Editing a minibinder against a Halobacteriales nucleotidyltransferase domain-containing protein

The target was a nucleotidyltransferase domain-containing protein from Halobacteriales.

Target sequence: MRDDEHLGMVQTDDSAVERVELDRLRSYLDQERVVFAILFGSHARGTAGPDSDVDIALRFPETLDARERFQLRNQIDADLQQYAEEFVDVSDIEQLPTAVAHAALQDGLLLTGDEQAVETYHEQIKDEYESTVDERKRQQREFIDRLASGDV

Starting binder sequence: SAREALDEADEILQRYMQKIKIQLKLQKHDLRQEAEEKAEEGDEEEKERLVKAVAAVEKELEKLKKAELKRRRLKEAIEEEIEEEEEEEEEEQ

Backbone model:
Amino acid sequence: MRDDEHLGMVQTDDSAVERVELDRLRSYLDQERVVFAILFGSHARGTAGPDSDVDIALRFPETLDARERFQLRNQIDADLQQYAEEFVDVSDIEQLPTAVAHAALQDGLLLTGDEQAVETYHEQIKDEYESTVDERKRQQREFIDRLASGDV
Amino acid sequence: SAREALDEADEILQRYMQKIKIQLKLQKHDLRQEAEEKAEEGDEEEKERLVKAVAAVEKELEKLKKAELKRRRLKEAIEEEIEEEEEEEEEEQ
Repeated sequence: MRDDEHLGMVQTDDSAVERVELDRLRSYLDQERVVFAILFGSHARGTAGPDSDVDIALRFPETLDARERFQLRNQIDADLQQYAEEFVDVSDIEQLPTAVAHAALQDGLLLTGDEQAVETYHEQIKDEYESTVDERKRQQREFIDRLASGDV
Repeated sequence: SAREALDEADEILQRYMQKIKIQLKLQKHDLRQEAEEKAEEGDEEEKERLVKAVAAVEKELEKLKKAELKRRRLKEAIEEEIEEEEEEEEEEQ
């Protein structure tokens, strides 16, 4: 985060992604049908190991319907694999759970798109994220209990 | 057409796999966040239990990644077969 003095919601420091052909990936994603793209997960945090996935969240234009967004996500997911040796995992940010999307917007590296568009979207989901914290902790405890019981 | 049937079948499979992936990503996120909170509170016993739970979710995500790689290879193989048949038909005209 050395070059981003704003300390905003999304990082722009490229040093965390040396294993990814970042310039080519950005060039592919710089298209009219992608409002913004964010690299998140271990690569964005700088904690990536040799087997870490390349996690990417995309925002699509509101003019695309649900099926069009899913098909475009699938196409981009398949196409981006050529730019990384590791497994590339592309998500429609509107289909990610709010907690995951919030974390990606907060800690992620902006690949393409306008920081203002990212900030605007982040504010839209912030209240939803904050309102669901208690329920998610309850669900998480139930999951842990199932693992302790040996349930699949 | 053969290409349309392949695309439809593949879309159904991707939809199911995306649903599972999204659920597992949420579980991993929440468990990791709570593990960090317990570590900051000094509760190392609970932190270790949460780390083990994260590892369990990561194993399920790895199974899903292997399934995704198989899906990609199968679709590519069928697409290549369709393309070869289309080329043979054009040459026979």

All structures and effects on binding were predicted by scoring computer models of the interface, not measured.

The first trial made the edit Leu26Ile in the binder's first helix, where leucine rested against Pro97 in a target loop. The design scored far below the starting binder. Its pose on the target was too uncertain to read contacts from. Isoleucine branches closer to the backbone, which may have spoiled the fit.

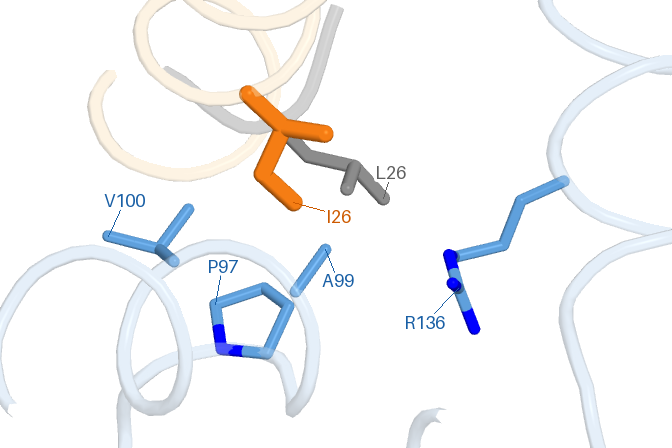
Leu26Ile near target Pro97, Ala99 and Val100, with the old side chain gray, the new one orange and target residues blue. Throughout, dashed lines are the polar contacts of just the one model drawn; the text goes by what most predictions agree on, which may be fewer bonds.

Glu11Asp shortened a first-helix residue that formed a salt bridge with target Arg67 and lay against Phe70. Predicted affinity was essentially unchanged, and the edit was not kept. Aspartate retained the Phe70 contact but lost the bridge, suggesting that this charge pair contributed little.

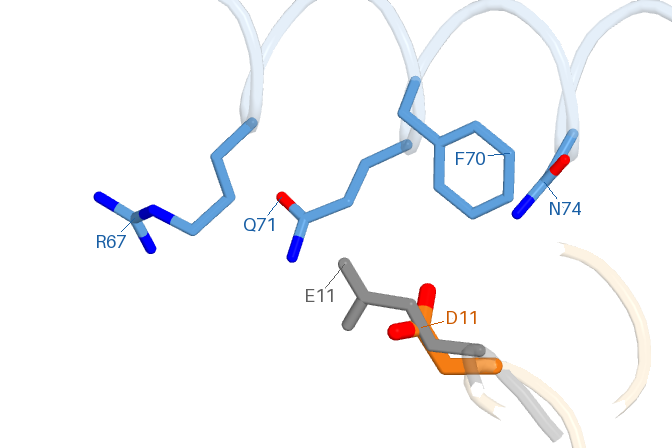
Glu11Asp with target Arg67, Phe70, Gln71 and Asn74.

Glu34Asp altered a first-helix residue that only grazed target Gln140 and Arg141. The design scored level with the starting binder, which stayed in place. Aspartate made a hydrogen bond to Gln140, but such bonds can gain little when they merely replace bonds to water.

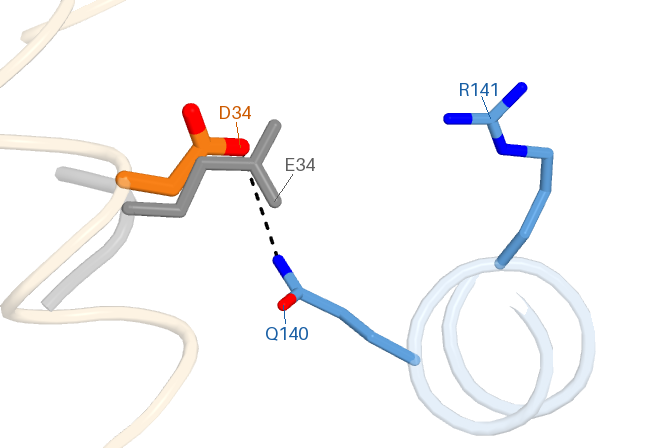
Glu34Asp with target Gln140 and Arg141.

In the binder's second helix, Leu69Phe replaced a leucine lying against Phe87 in a target loop. The modelled interaction was about as strong as before, and leucine was retained. The new ring also met Phe87 and found no other partner, so either hydrophobic side chain apparently sufficed.

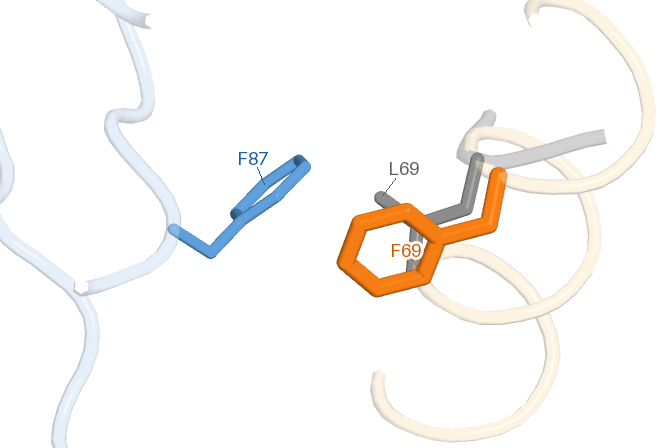
Leu69Phe with target Phe87.

The next trial was Arg72His, also in the second helix. Arginine formed a salt bridge with target Asp77, hydrogen-bonded to Gln81 and the Val88 backbone, and leaned on Phe87. The edit was expected to reduce affinity sharply. Histidine only brushed target Ala78, and binder Gln14 lost its hydrogen bond to target Arg73. Shorter and mostly uncharged, histidine probably could not serve arginine's scattered partners.

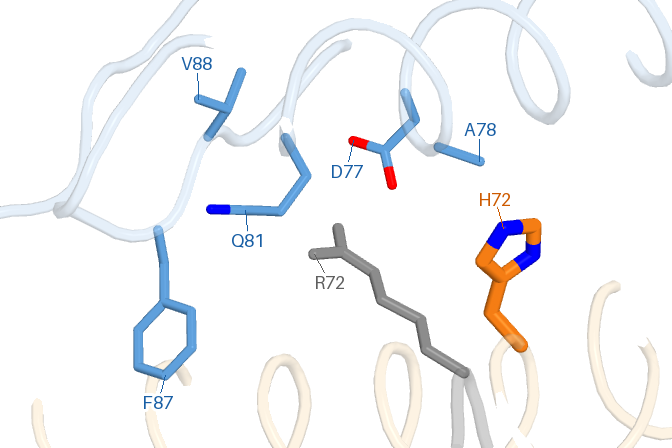
Arg72His with target Asp77, Ala78, Gln81, Phe87 and Val88.

Arg72Phe put a hydrophobic ring in place of the same arginine, with its polar bonds and Phe87 contact. This design underperformed the starting binder in silico. Phenylalanine made only a glancing contact with target Ala78, and binder Glu68 also came away from Phe87. Bulk evidently did not substitute for reach and charge.

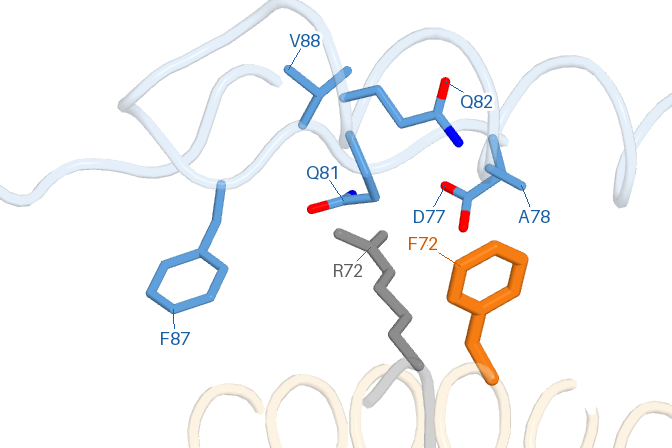
Arg72Phe with target Asp77, Ala78, Gln81, Phe87 and Val88.

Leu26Trp enlarged the binder leucine beside target Pro97. The result was inferior by the score. Tryptophan still met Pro97 and also reached target Gln139, so the contacts did not explain the decline. Together with the isoleucine result, it suggested a site sensitive to side-chain shape.

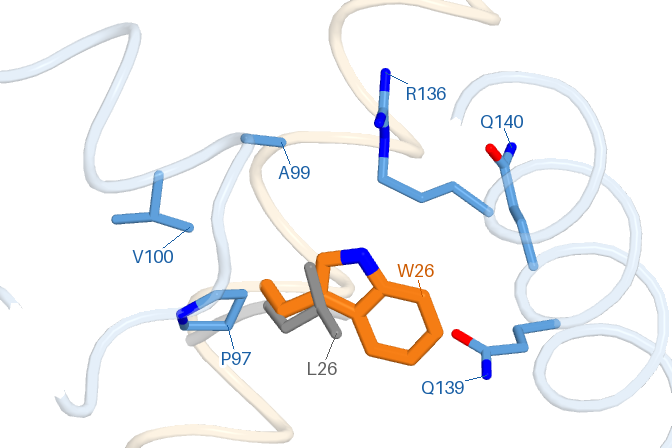
Leu26Trp with target Pro97, Arg136, Gln139 and Gln140.

Gln18Tyr changed a first-helix residue nestled against target Phe70 and Arg73. The modelled interaction became much weaker. Tyrosine kept both neighbours, reached target Ser91 and Gln95, and hydrogen-bonded to the Asp92 backbone, while binder Ile22 lost touch with Gln95. The ring may have crowded its neighbours, illustrating that more contacts need not mean a better fit.

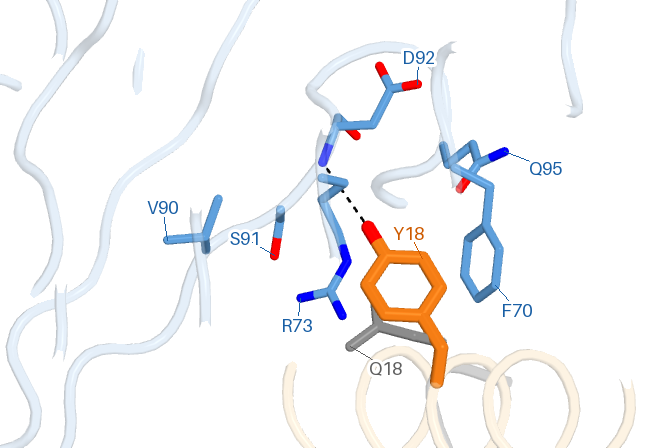
Gln18Tyr with target Phe70, Arg73, Ser91, Asp92 and Gln95.

Lys25Leu removed a first-helix charge that paired with target Asp55 and Asp89. The score hardly moved, and the starting binder remained the best design so far. Leucine just skimmed target Leu96 and Val100. Elsewhere, binder Lys21 gained a hydrogen bond to target Ser91, and binder Glu11 lost its bridge to Arg67. Lysine's salt bridges seemed dispensable, perhaps because they scarcely repaid the cost of taking charges out of water.

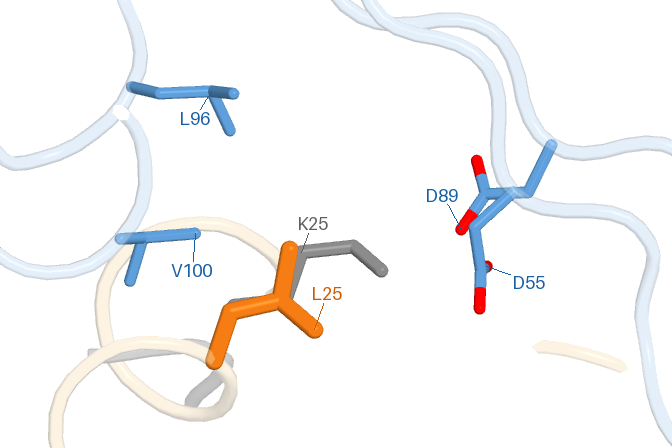
Lys25Leu with target Asp55, Asp89, Leu96 and Val100.

Lys25Met exchanged that same lysine, the partner of Asp55 and Asp89, for a flexible hydrophobic residue. It outperformed the starting binder in silico and became the best design so far. Methionine settled against target Phe40, Leu96 and Val100, probably because its longer, unbranched chain reached a patch that leucine could only skim. The bond from binder Lys21 to Ser91 appeared again, but having also accompanied leucine, it was unlikely to explain the gain alone.

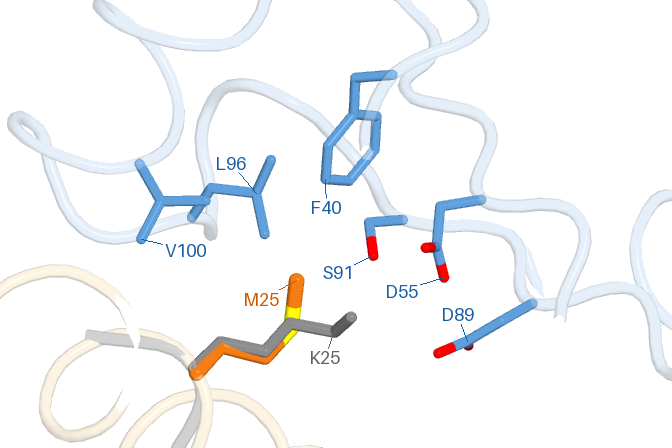
Lys25Met with target Phe40, Asp55, Asp89, Leu96 and Val100.

With Met25 carried forward, Glu68Asn altered a second-helix residue that touched target Phe87 and sat near the similarly charged Asp77. The design scored far below the best design so far. Asparagine had no lasting contact with the target, and binder Gln14, Lys21 and Glu46 lost polar bonds to target Arg73, Ser91 and Arg141, respectively. Losing the Phe87 contact, along with these wider shifts, likely outweighed any relief of repulsion.

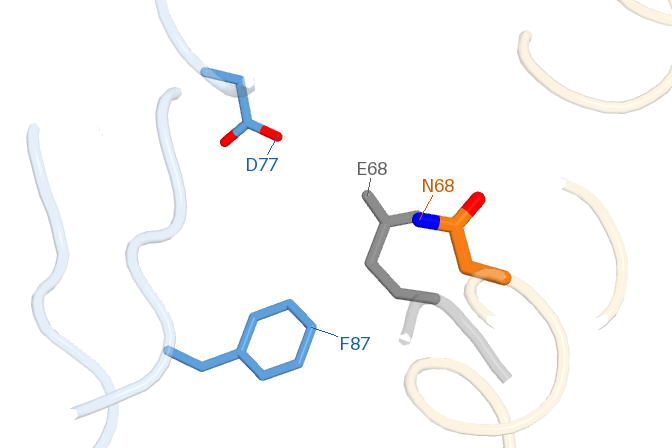
Glu68Asn with target Asp77 and Phe87.

Gln33Leu replaced a first-helix glutamine that had only slight contact with target Tyr129. Expected affinity stayed about the same, and the edit was dropped. Leucine was just as loosely engaged with Tyr129, so its hydrophobic surface presumably had little to cover.

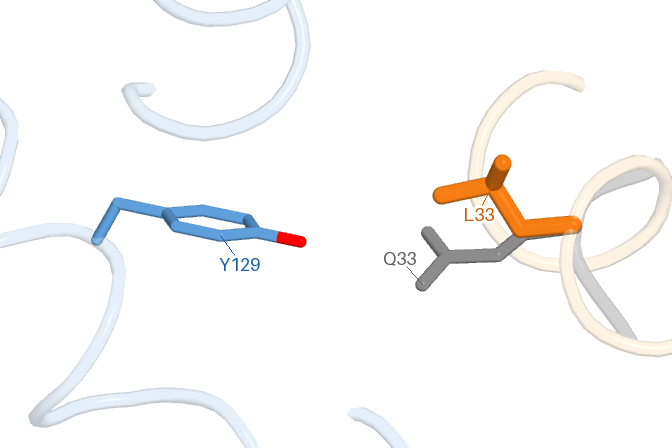
Gln33Leu with target Tyr129.

Arg72Leu returned to the binder arginine that engaged target Asp77, Gln81, Phe87 and Val88. It was markedly inferior by the score to the best design so far. Like histidine and phenylalanine, leucine merely grazed Ala78, and binder Glu68 again left Phe87. All three replacements pointed to a need for arginine's length, charge and hydrogen-bond donors.

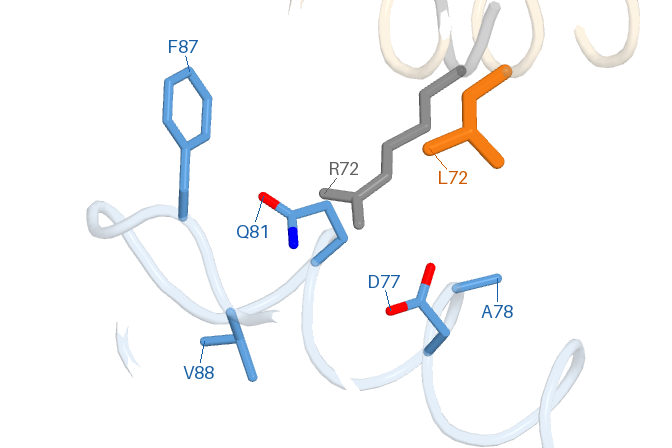
Arg72Leu with target Asp77, Ala78, Gln81, Phe87 and Val88.

Glu34Lys reversed the charge of a binder residue that, in the Met25 design, lay against target Gln140, hydrogen-bonded to it and formed a salt bridge with Arg141. The edit was expected to enhance affinity and joined Met25 in the best design so far. Lysine lay along target Ile144, while binder Leu31 moved from Ile144 to Leu147. Binder Gln33 and Glu11 gained hydrogen bonds to target Gln140 and Gln71, respectively, although binder Glu46 lost its bridge to Arg141. Since aspartate had made no difference earlier, the benefit plausibly came from lysine's long hydrocarbon stem and the repacking around it.

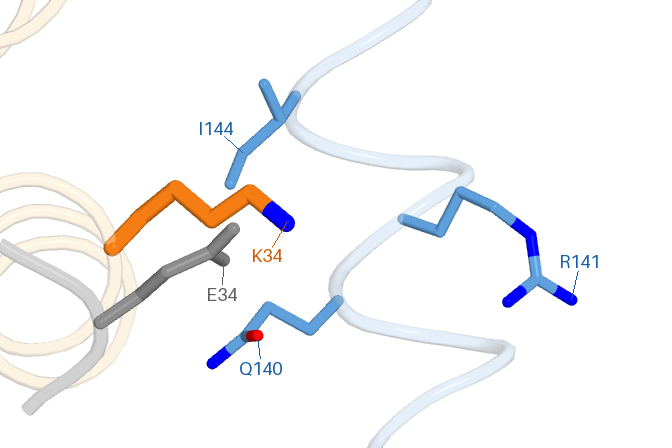
Glu34Lys with target Gln140, Arg141 and Ile144.

Lys21His changed a first-helix lysine that sat near the positive target Arg73, formed a salt bridge with Asp89, and hydrogen-bonded to Ser91 and the Val90 backbone. The modelled interaction weakened, and lysine stayed. Histidine touched and hydrogen-bonded to Asp89 but lost the salt bridge and the other two bonds, while binder Gln14 lost its bond to Arg73. A long, charged side chain seemed better suited to this target strand.

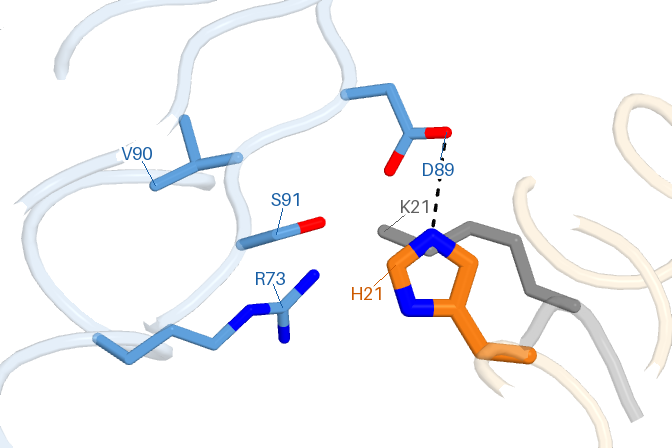
Lys21His with target Arg73, Asp89, Val90 and Ser91.

The best design overall carried Lys25Met and Glu34Lys. It scored above the starting binder, and its interface was predicted with confidence.

Final binder sequence: SAREALDEADEILQRYMQKIKIQLMLQKHDLRQKAEEKAEEGDEEEKERLVKAVAAVEKELEKLKKAELKRRRLKEAIEEEIEEEEEEEEEEQ

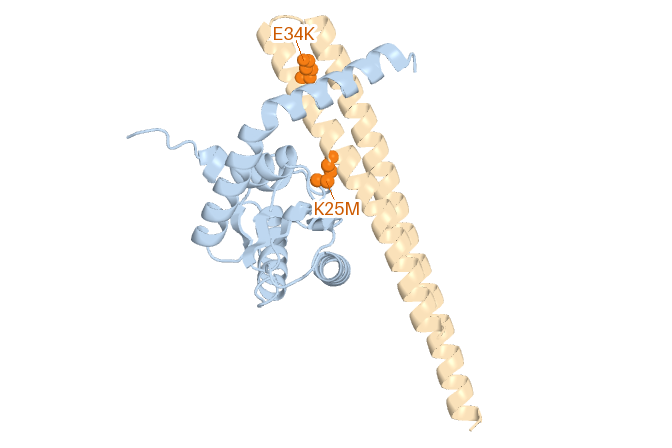
The final complex, with the target pale blue, the binder pale orange and the side chains that differ from the start shown as orange spheres.

For this target, the predictions favored two long, positive binder side chains: Arg72 reaching target Asp77 and Gln81, and Lys21 reaching Asp89, Val90 and Ser91. They also favored a flexible hydrophobic methionine at binder position 25 against target Phe40 and Leu96, lysine at 34 along Ile144, leucine at 26 beside Pro97, and glutamate at 68 against Phe87. Gln18 was best left in place against target Phe70 and Arg73. Binder positions 11, 33 and 69 tolerated the single alternatives tried. The predictions argued against shorter replacements at 21, 68 and 72, large rings at 18 and 26, and branching near the backbone at 26.